The site on this DUF5615 domain-containing protein from Geodermatophilaceae mixes hydrophobic side chains with acidic and basic ones across a helix and neighboring loops. A binder must cover the nonpolar surface without stranding the nearby charges.

Target sequence: MKLLLDEMIGPRVAQELRSRGFDAIAVAERADFRAVPDDAVLDLARVDGRVVVTVNVGDFVRLHQRSLTEGRQHSGIVMVTGQAFPQNRGFIGALVTALTAAAETSSLPGPGEIVYLRSASD

Starting nanobody (VHH): EVQLVESGGGLVQPGGSLRLSCTASGMSGYILLMGWYRQAPGNQRELAATIFIFGYAKYADSVKGRFTISRDKNTVYLQMNSLKPEDTAVYYCHLALGLSLTGSSDYWGQGTQVTVSS

Modelled complex:
Amino acid sequence: MKLLLDEMIGPRVAQELRSRGFDAIAVAERADFRAVPDDAVLDLARVDGRVVVTVNVGDFVRLHQRSLTEGRQHSGIVMVTGQAFPQNRGFIGALVTALTAAAETSSLPGPGEIVYLRSASD
Amino acid sequence: EVQLVESGGGLVQPGGSLRLSCTASGMSGYILLMGWYRQAPGNQRELAATIFIFGYAKYADSVKGRFTISRDKNTVYLQMNSLKPEDTAVYYCHLALGLSLTGSSDYWGQGTQVTVSS
């Protein structure tokens, strides 16, 4: 399972996922990816065979809908809502736990699919 | 076996132009992005411009509006206009064949000197 975390999810989430054996890279970890628009992030993920993990739900919902009308399929999107994952002190731990659980239970999205990530406590 | 061949550097007066080129060979698979980094004496290497396989181009703020990056298959070009003394640096071609934090998918040219001086 290969993940690309959008710029707003900082590098520590990706680092922790990698320590657990997952292939995860955050946009924030590479200088050449900083400030890249969301549609380019989605294209980058598609070309490199990665599922996007994003807190920018609105933009990625619009991009998903556009992919359906244009027939250009992405490699999957995981939506991280502020309601399920408030950006407080527990955010990194909660997100890592939930992504790990989703990967272990085969709940991550396939090509062209979106998934709203559930907190592991739910 | 991956090779990057750079050309186009040199000495130019302020306000002048140069065009850098870099051709990549020896790769298996697709090129994710190509670009140019630069390093002035005493400074860290910094991104100047990069272009992705799907055509999106990105520039450092210091070169926006003056530099244009373009790509034709395995060759990347950097058109540098309105050159300033601050642009003096060694310019390194950069190639990525995938995402990696260890540099295992990243390749670098030997560098070409650009000097902007009256």

Numbering is sequential along each chain, with no antibody scheme applied, and all changes are in the binder. Every structure and outcome is computed, and none is measured in a laboratory.

## Variant 1

This variant combines p.Tyr56Ile and p.Ser100Gly. Tyr56 in CDR2 covers target Val36, Pro37 and Ala40, while the Ser100 backbone in CDR3 hydrogen-bonds to target Arg30. The variant is predicted to lose affinity. Gly100 keeps the backbone bond, but Ile56 only grazes target Ala40, so lost ring packing is the likelier cause.

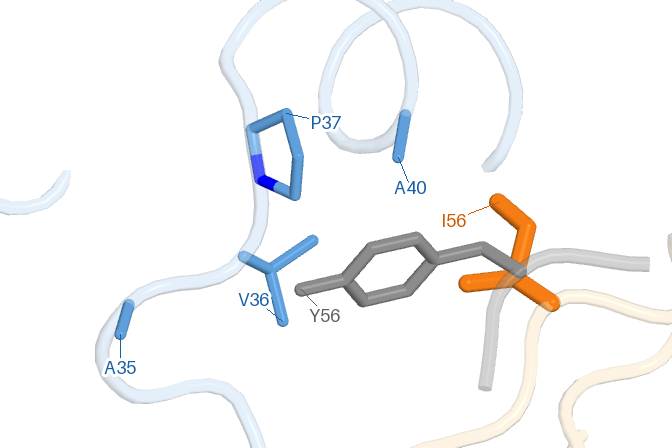
p.Tyr56Ile near target Val36, Pro37 and Ala40, with the old side chain gray, the new one orange and target residues blue. These views use one predicted model apiece and draw its polar contacts as dashes; the text counts only contacts that most of the models share.

## Variant 2

The changes are p.Phe52Ile and p.Leu99Asn. Phe52 in CDR2 rests on target Phe33, Val36 and Leu44, and Leu99 in CDR3 on target Phe33, Asp48 and Arg50. Against the running best, still the starting design, the pair sharply lowers predicted affinity. Ile52 misses target Leu44, Asn99 finds no stable partner, and the binder shifts, plausibly because nonpolar packing thins in two places.

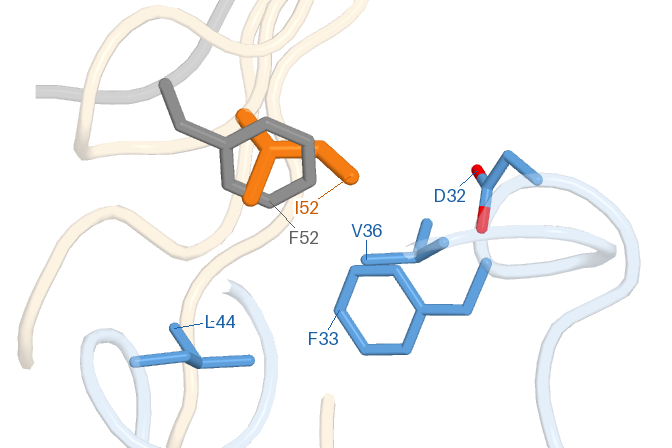
p.Phe52Ile near target Phe33, Val36 and Leu44.

## Variant 3

Here p.Leu32Asp accompanies p.Leu99Tyr. Leu32 in CDR1 lies against target Leu44 and Val47, and Leu99 against target Phe33, Asp48 and Arg50. Applied to the running best, the pair strongly disfavors modelled binding. No reliable pose emerges. A carboxylate on nonpolar surface near target Asp48 may be costly, although Tyr99 could also contribute.

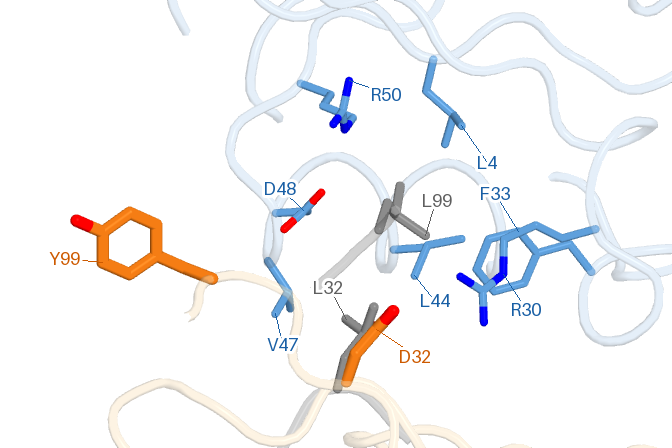
p.Leu32Asp and p.Leu99Tyr overlaid on the earlier pose, near target Phe33, Leu44, Val47 and Asp48.

## Variant 4

The changes p.Phe52Ile and p.Tyr56Pro replace two rings that share target Val36. The variant is expected to lose much affinity. Its placement is uncertain, but reduced packing and proline's restricted backbone are both plausible causes.

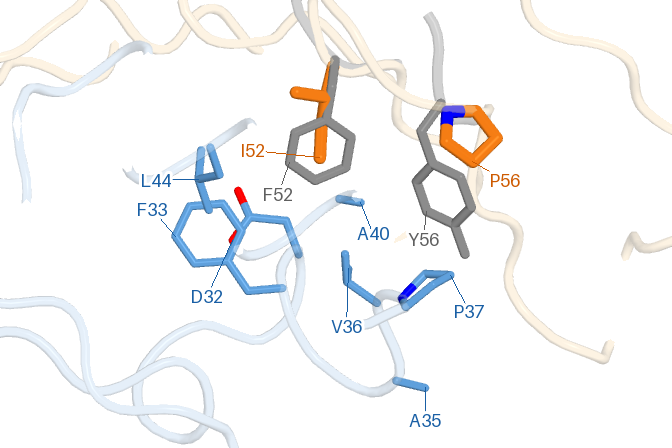
p.Phe52Ile and p.Tyr56Pro overlaid on the earlier pose, near target Phe33, Val36 and Pro37.

## Variant 5

This variant carries p.Leu33Gly, p.Phe54Glu and p.Leu99Ile. Both leucines touch target Phe33, and Phe54 in CDR2 covers target Ala40, Asp43 and Leu44. Relative to the running best, the set greatly lowers computed affinity. No dependable pose results. Glu54 may be repelled by target Asp43, while Gly33 offers no side chain to pack.

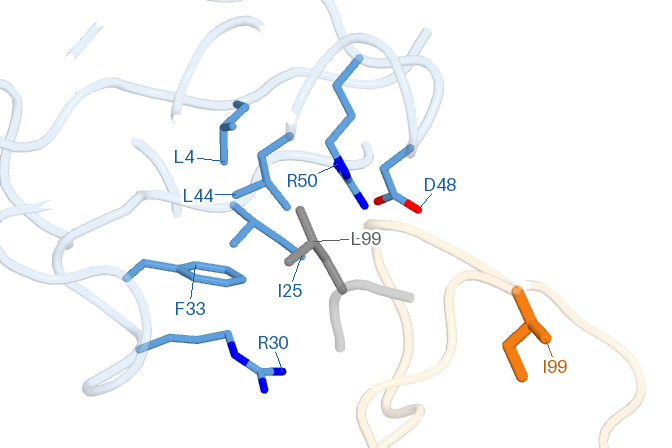
p.Leu99Ile overlaid on the earlier pose, near target Phe33, Asp48 and Arg50.

## Variant 6

The changes are p.Tyr30Asp and p.Ala96Phe. Tyr30 in CDR1 touches target Val47 and hydrogen-bonds to its backbone, while Ala96 in CDR3 skims target Arg30. The pair favors predicted binding and is carried forward. Asp30 has no consistent contact, but Phe96 lies against target Arg30 and Phe33, as Leu99 leaves its former partners. The added ring, suited to both arginine and aromatic neighbors, probably explains the gain, though it is not tested alone.

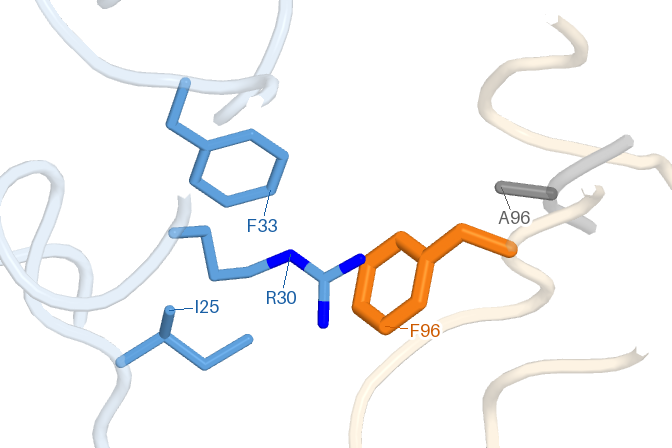
p.Ala96Phe near target Ile25, Arg30 and Phe33.

## Variant 7

This variant joins p.Leu33His, p.Lys58Asn and p.Leu99Phe. Leu33 touches target Asp32 and Phe33, Lys58 in CDR2 bonds to the backbone of target Ala31 and Arg34, and Leu99 now touches target Arg18 and Ile25. The variant is predicted to lose much affinity. His33 hydrogen-bonds to target Asp32, Asn58 still bonds to target backbone, and Phe99 packs broadly. These contacts do not explain the loss, although binder Asp106 now sits near the like-charged target Asp32.

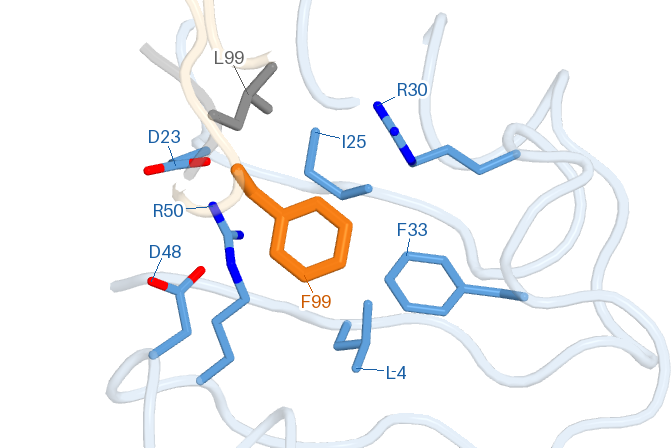
p.Leu99Phe near target Ile25, Arg30, Phe33 and Arg50.

## Variant 8

The changes are p.Leu32Gln, p.Ile53Phe and p.Phe54Leu. Leu32 touches target Asp48, Ile53 in CDR2 touches target Val47, and Phe54 spans the target helix from Ala40 to Val47. With the running best as the baseline, the set sharply lowers predicted affinity. Gln32 bonds to the backbone of target Leu44, but Phe53 loses steady contact and Leu54 keeps only target Asp43. Together they probably fit the helix less well.

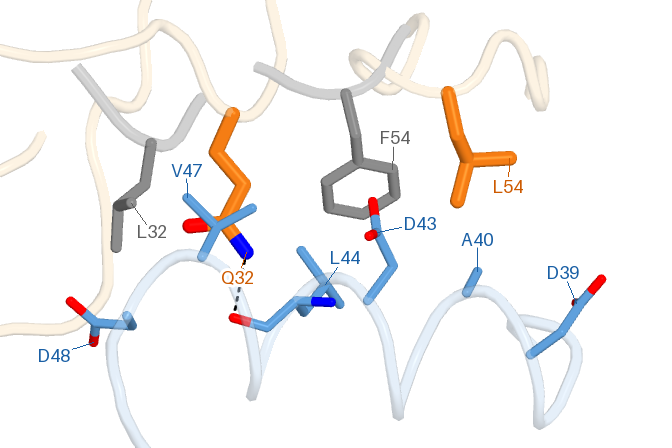
p.Leu32Gln and p.Phe54Leu near target Asp43, Leu44, Val47 and Asp48.

## Variant 9

Here p.Ile53Tyr, p.Phe54Asn and p.Tyr56Val replace the CDR2 side chains that cover target Val36 and Pro37 and the helix up to Val47. The set strongly disfavors computed binding. The model cannot place the binder confidently, so excess bulk at 53 and lost ring packing at 56 remain only candidate explanations.

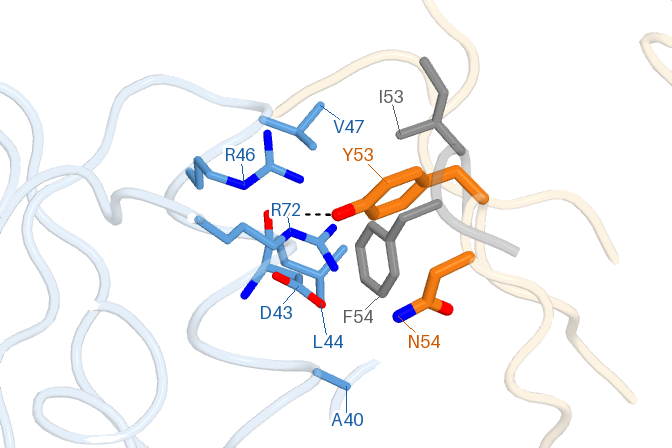
p.Ile53Tyr and p.Phe54Asn near target Ala40, Asp43, Leu44 and Val47.

## Variant 10

This variant pairs p.Phe54Tyr, at a residue spanning the target helix, with p.Tyr56Leu, at one covering target Val36, Pro37 and Ala40. It is expected to lose much affinity. Tyr54 no longer reaches target Leu44 or Val47, and Leu56 only brushes target Val36 and Pro37. An aliphatic side chain again seems a poor substitute for Tyr56.

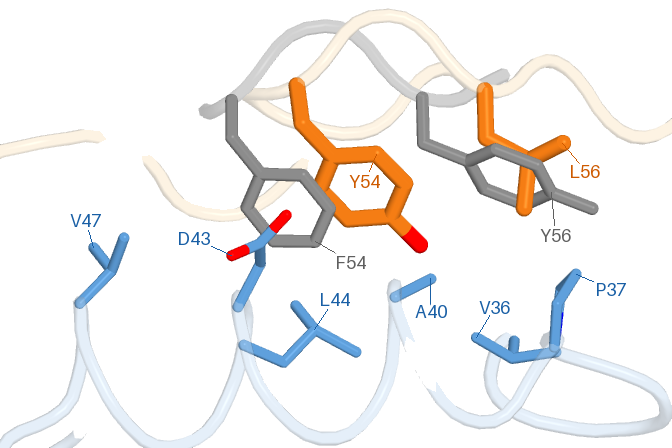
p.Phe54Tyr and p.Tyr56Leu near target Val36, Pro37, Ala40 and Asp43.

## Variant 11

The changes are p.Phe52Gln and p.Tyr56Phe. Phe52 contacts target Phe33, Val36 and Leu44, and Tyr56 contacts target Val36, Pro37 and Ala40. Compared with the running best, the pair greatly lowers modelled affinity. No trustworthy pose is obtained. A polar amide among hydrophobic residues is the likelier problem, though loss of the tyrosine hydroxyl may also matter.

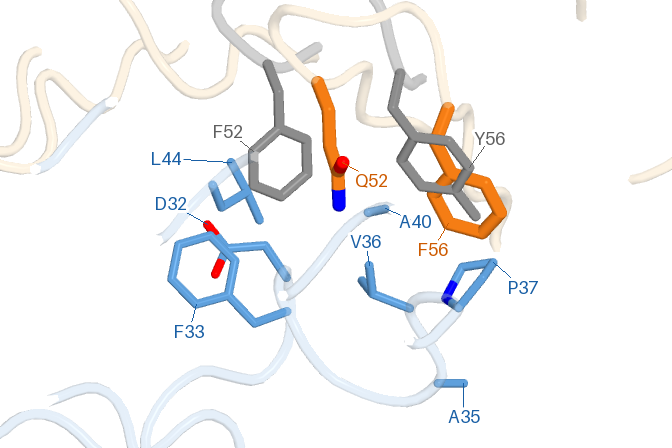
p.Phe52Gln and p.Tyr56Phe near target Phe33, Val36, Pro37 and Leu44.

## Variant 12

This variant combines p.Phe54Gly and p.Gly98Ser. Phe54 covers target Ala40, Asp43, Leu44 and Val47, while Gly98 in CDR3 grazes target Asp48. The pair favors predicted binding and becomes the running best. Gly54 only skims target Asp43, but Ser98 and binder Ser104 now hydrogen-bond to target Asp48, and binder Asp30 and Leu32 settle on target Val47. Hydroxyls suit the carboxylate, and glycine may let the loops reseat, but the contributions cannot be separated.

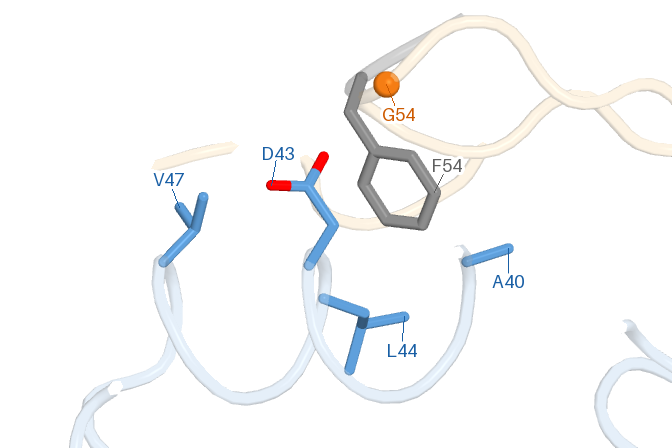
p.Phe54Gly near target Ala40, Asp43, Leu44 and Val47.

## Variant 13

The changes are p.Leu33Ser, p.Phe52Leu and p.Ile53Val. Leu33 touches target Asp32 and Phe33, Phe52 touches target Phe33, Val36 and Leu44, and Ile53 touches target Val47. The variant is predicted to gain affinity, and all three changes are carried forward. Ser33 hydrogen-bonds to target Asp32, Leu52 retains target Val36 and Leu44, and Val53 adds target Leu44. Binder framework residues Tyr37 and Leu47 reach target Ala31, and binder Asp106 no longer crowds target Asp32. The smaller side chains may jointly allow a closer fit.

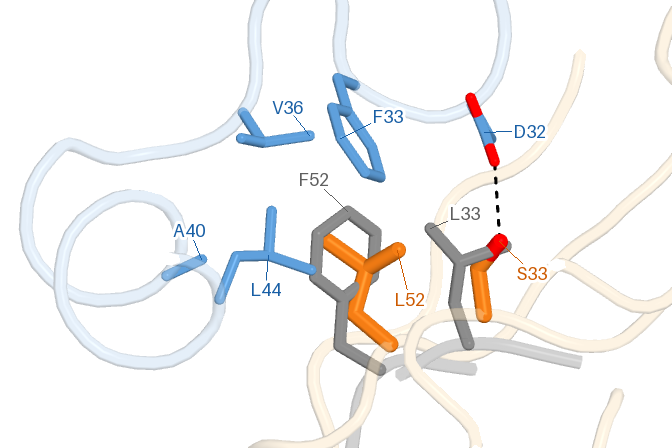
p.Leu33Ser and p.Phe52Leu near target Asp32, Phe33, Val36 and Leu44.

## Variant 14

Here p.Ser28Ile, p.Ala57Lys and p.Leu99Ile alter one residue in each CDR, none in steady contact with the target. The set keeps predicted affinity near the baseline and is not adopted. The new side chains also stay off the target, which probably explains the tolerance.

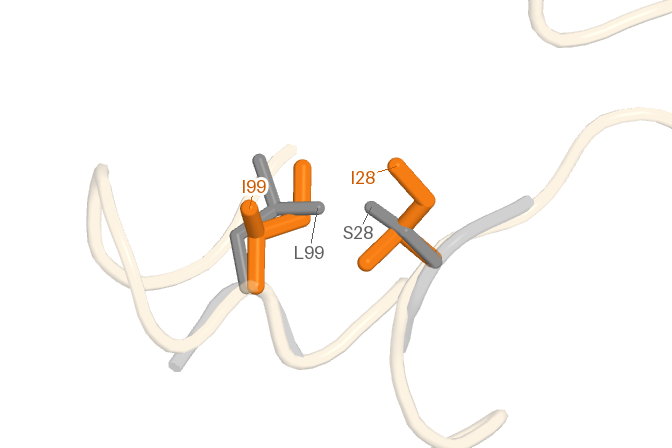
p.Ser28Ile and p.Leu99Ile, with no target residue close enough to draw.

## Variant 15

The changes p.Leu99Ile and p.Leu101Gly replace two CDR3 leucines that now lack stable target contacts. The pair is roughly binding-neutral in the model, and the running best stands. Neither replacement engages the target, suggesting that the loop tip contributes little in this pose.

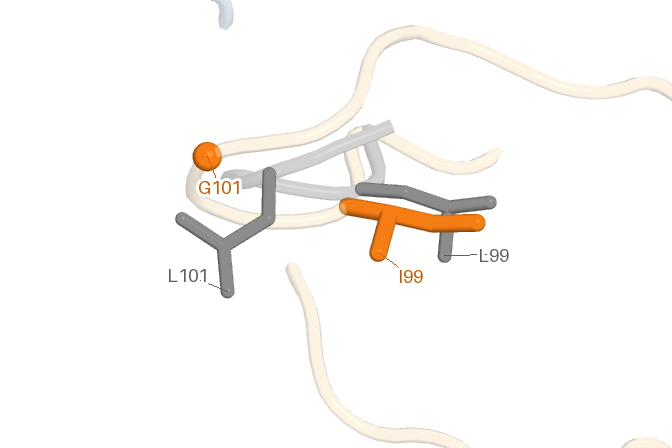
p.Leu99Ile and p.Leu101Gly, with no target residue close enough to draw.

## Variant 16

This variant pairs p.Leu32Phe with p.Gly54Ser. Leu32 rests on target Val47 and Asp48, and Gly54 skims target Asp43. The variant is predicted to lose much affinity. Phe32 trades target Val47 for Phe33 and Leu44, Ser54 presses on target Asp43, and binder Ser104 loses its bonds to target Asp48 and Arg50. Added bulk at either position may disturb the fit.

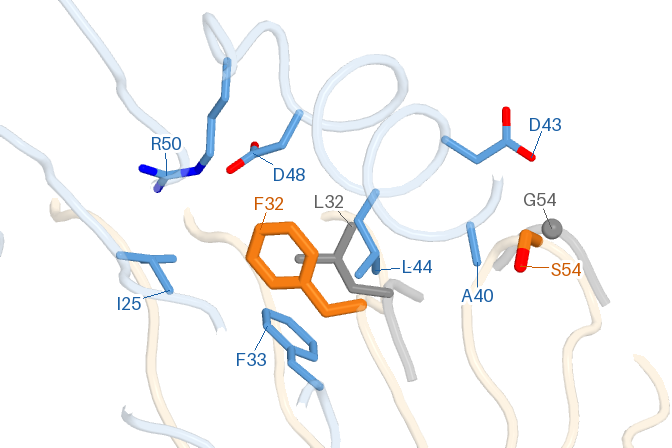
p.Leu32Phe and p.Gly54Ser near target Phe33, Asp43, Leu44 and Asp48.

## Final design

The best design overall is variant 13, which has a confidently modelled interface and is predicted to bind far better than the start. It carries p.Tyr30Asp, p.Leu33Ser, p.Phe52Leu, p.Ile53Val, p.Phe54Gly, p.Ala96Phe and p.Gly98Ser.

Final sequence: EVQLVESGGGLVQPGGSLRLSCTASGMSGDILSMGWYRQAPGNQRELAATILVGGYAKYADSVKGRFTISRDKNTVYLQMNSLKPEDTAVYYCHLFLSLSLTGSSDYWGQGTQVTVSS

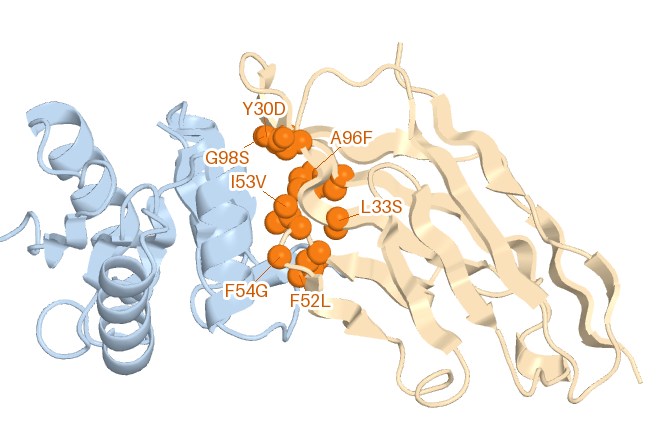
The final complex, with the target pale blue, the binder pale orange and side chains that differ from the start as orange spheres.

The predictions favor compact aliphatic side chains, binder Leu32, Leu52 and Val53, over target Val36, Leu44 and Val47, with glycine beside them at 54. They favor rings at binder Tyr56, over target Val36, Pro37 and Ala40, and at Phe96, against target Ile25, Arg30 and Phe33. Around this core, small hydroxyl residues suit the target's acids: Ser33 for Asp32, and Ser98 and Ser104 for Asp48. Binder Lys58 bonds to the target's loop backbone, and Asp106 forms a salt bridge with target Arg30. Binder positions 28, 57, 99 and 101 appear tolerant in the final pose.

The predictions disfavor variants that replace binder Leu32 or Tyr56, put isoleucine or glutamine at 52, or place a ring at 53. Because every variant combines changes, these preferences are inferred rather than established one residue at a time.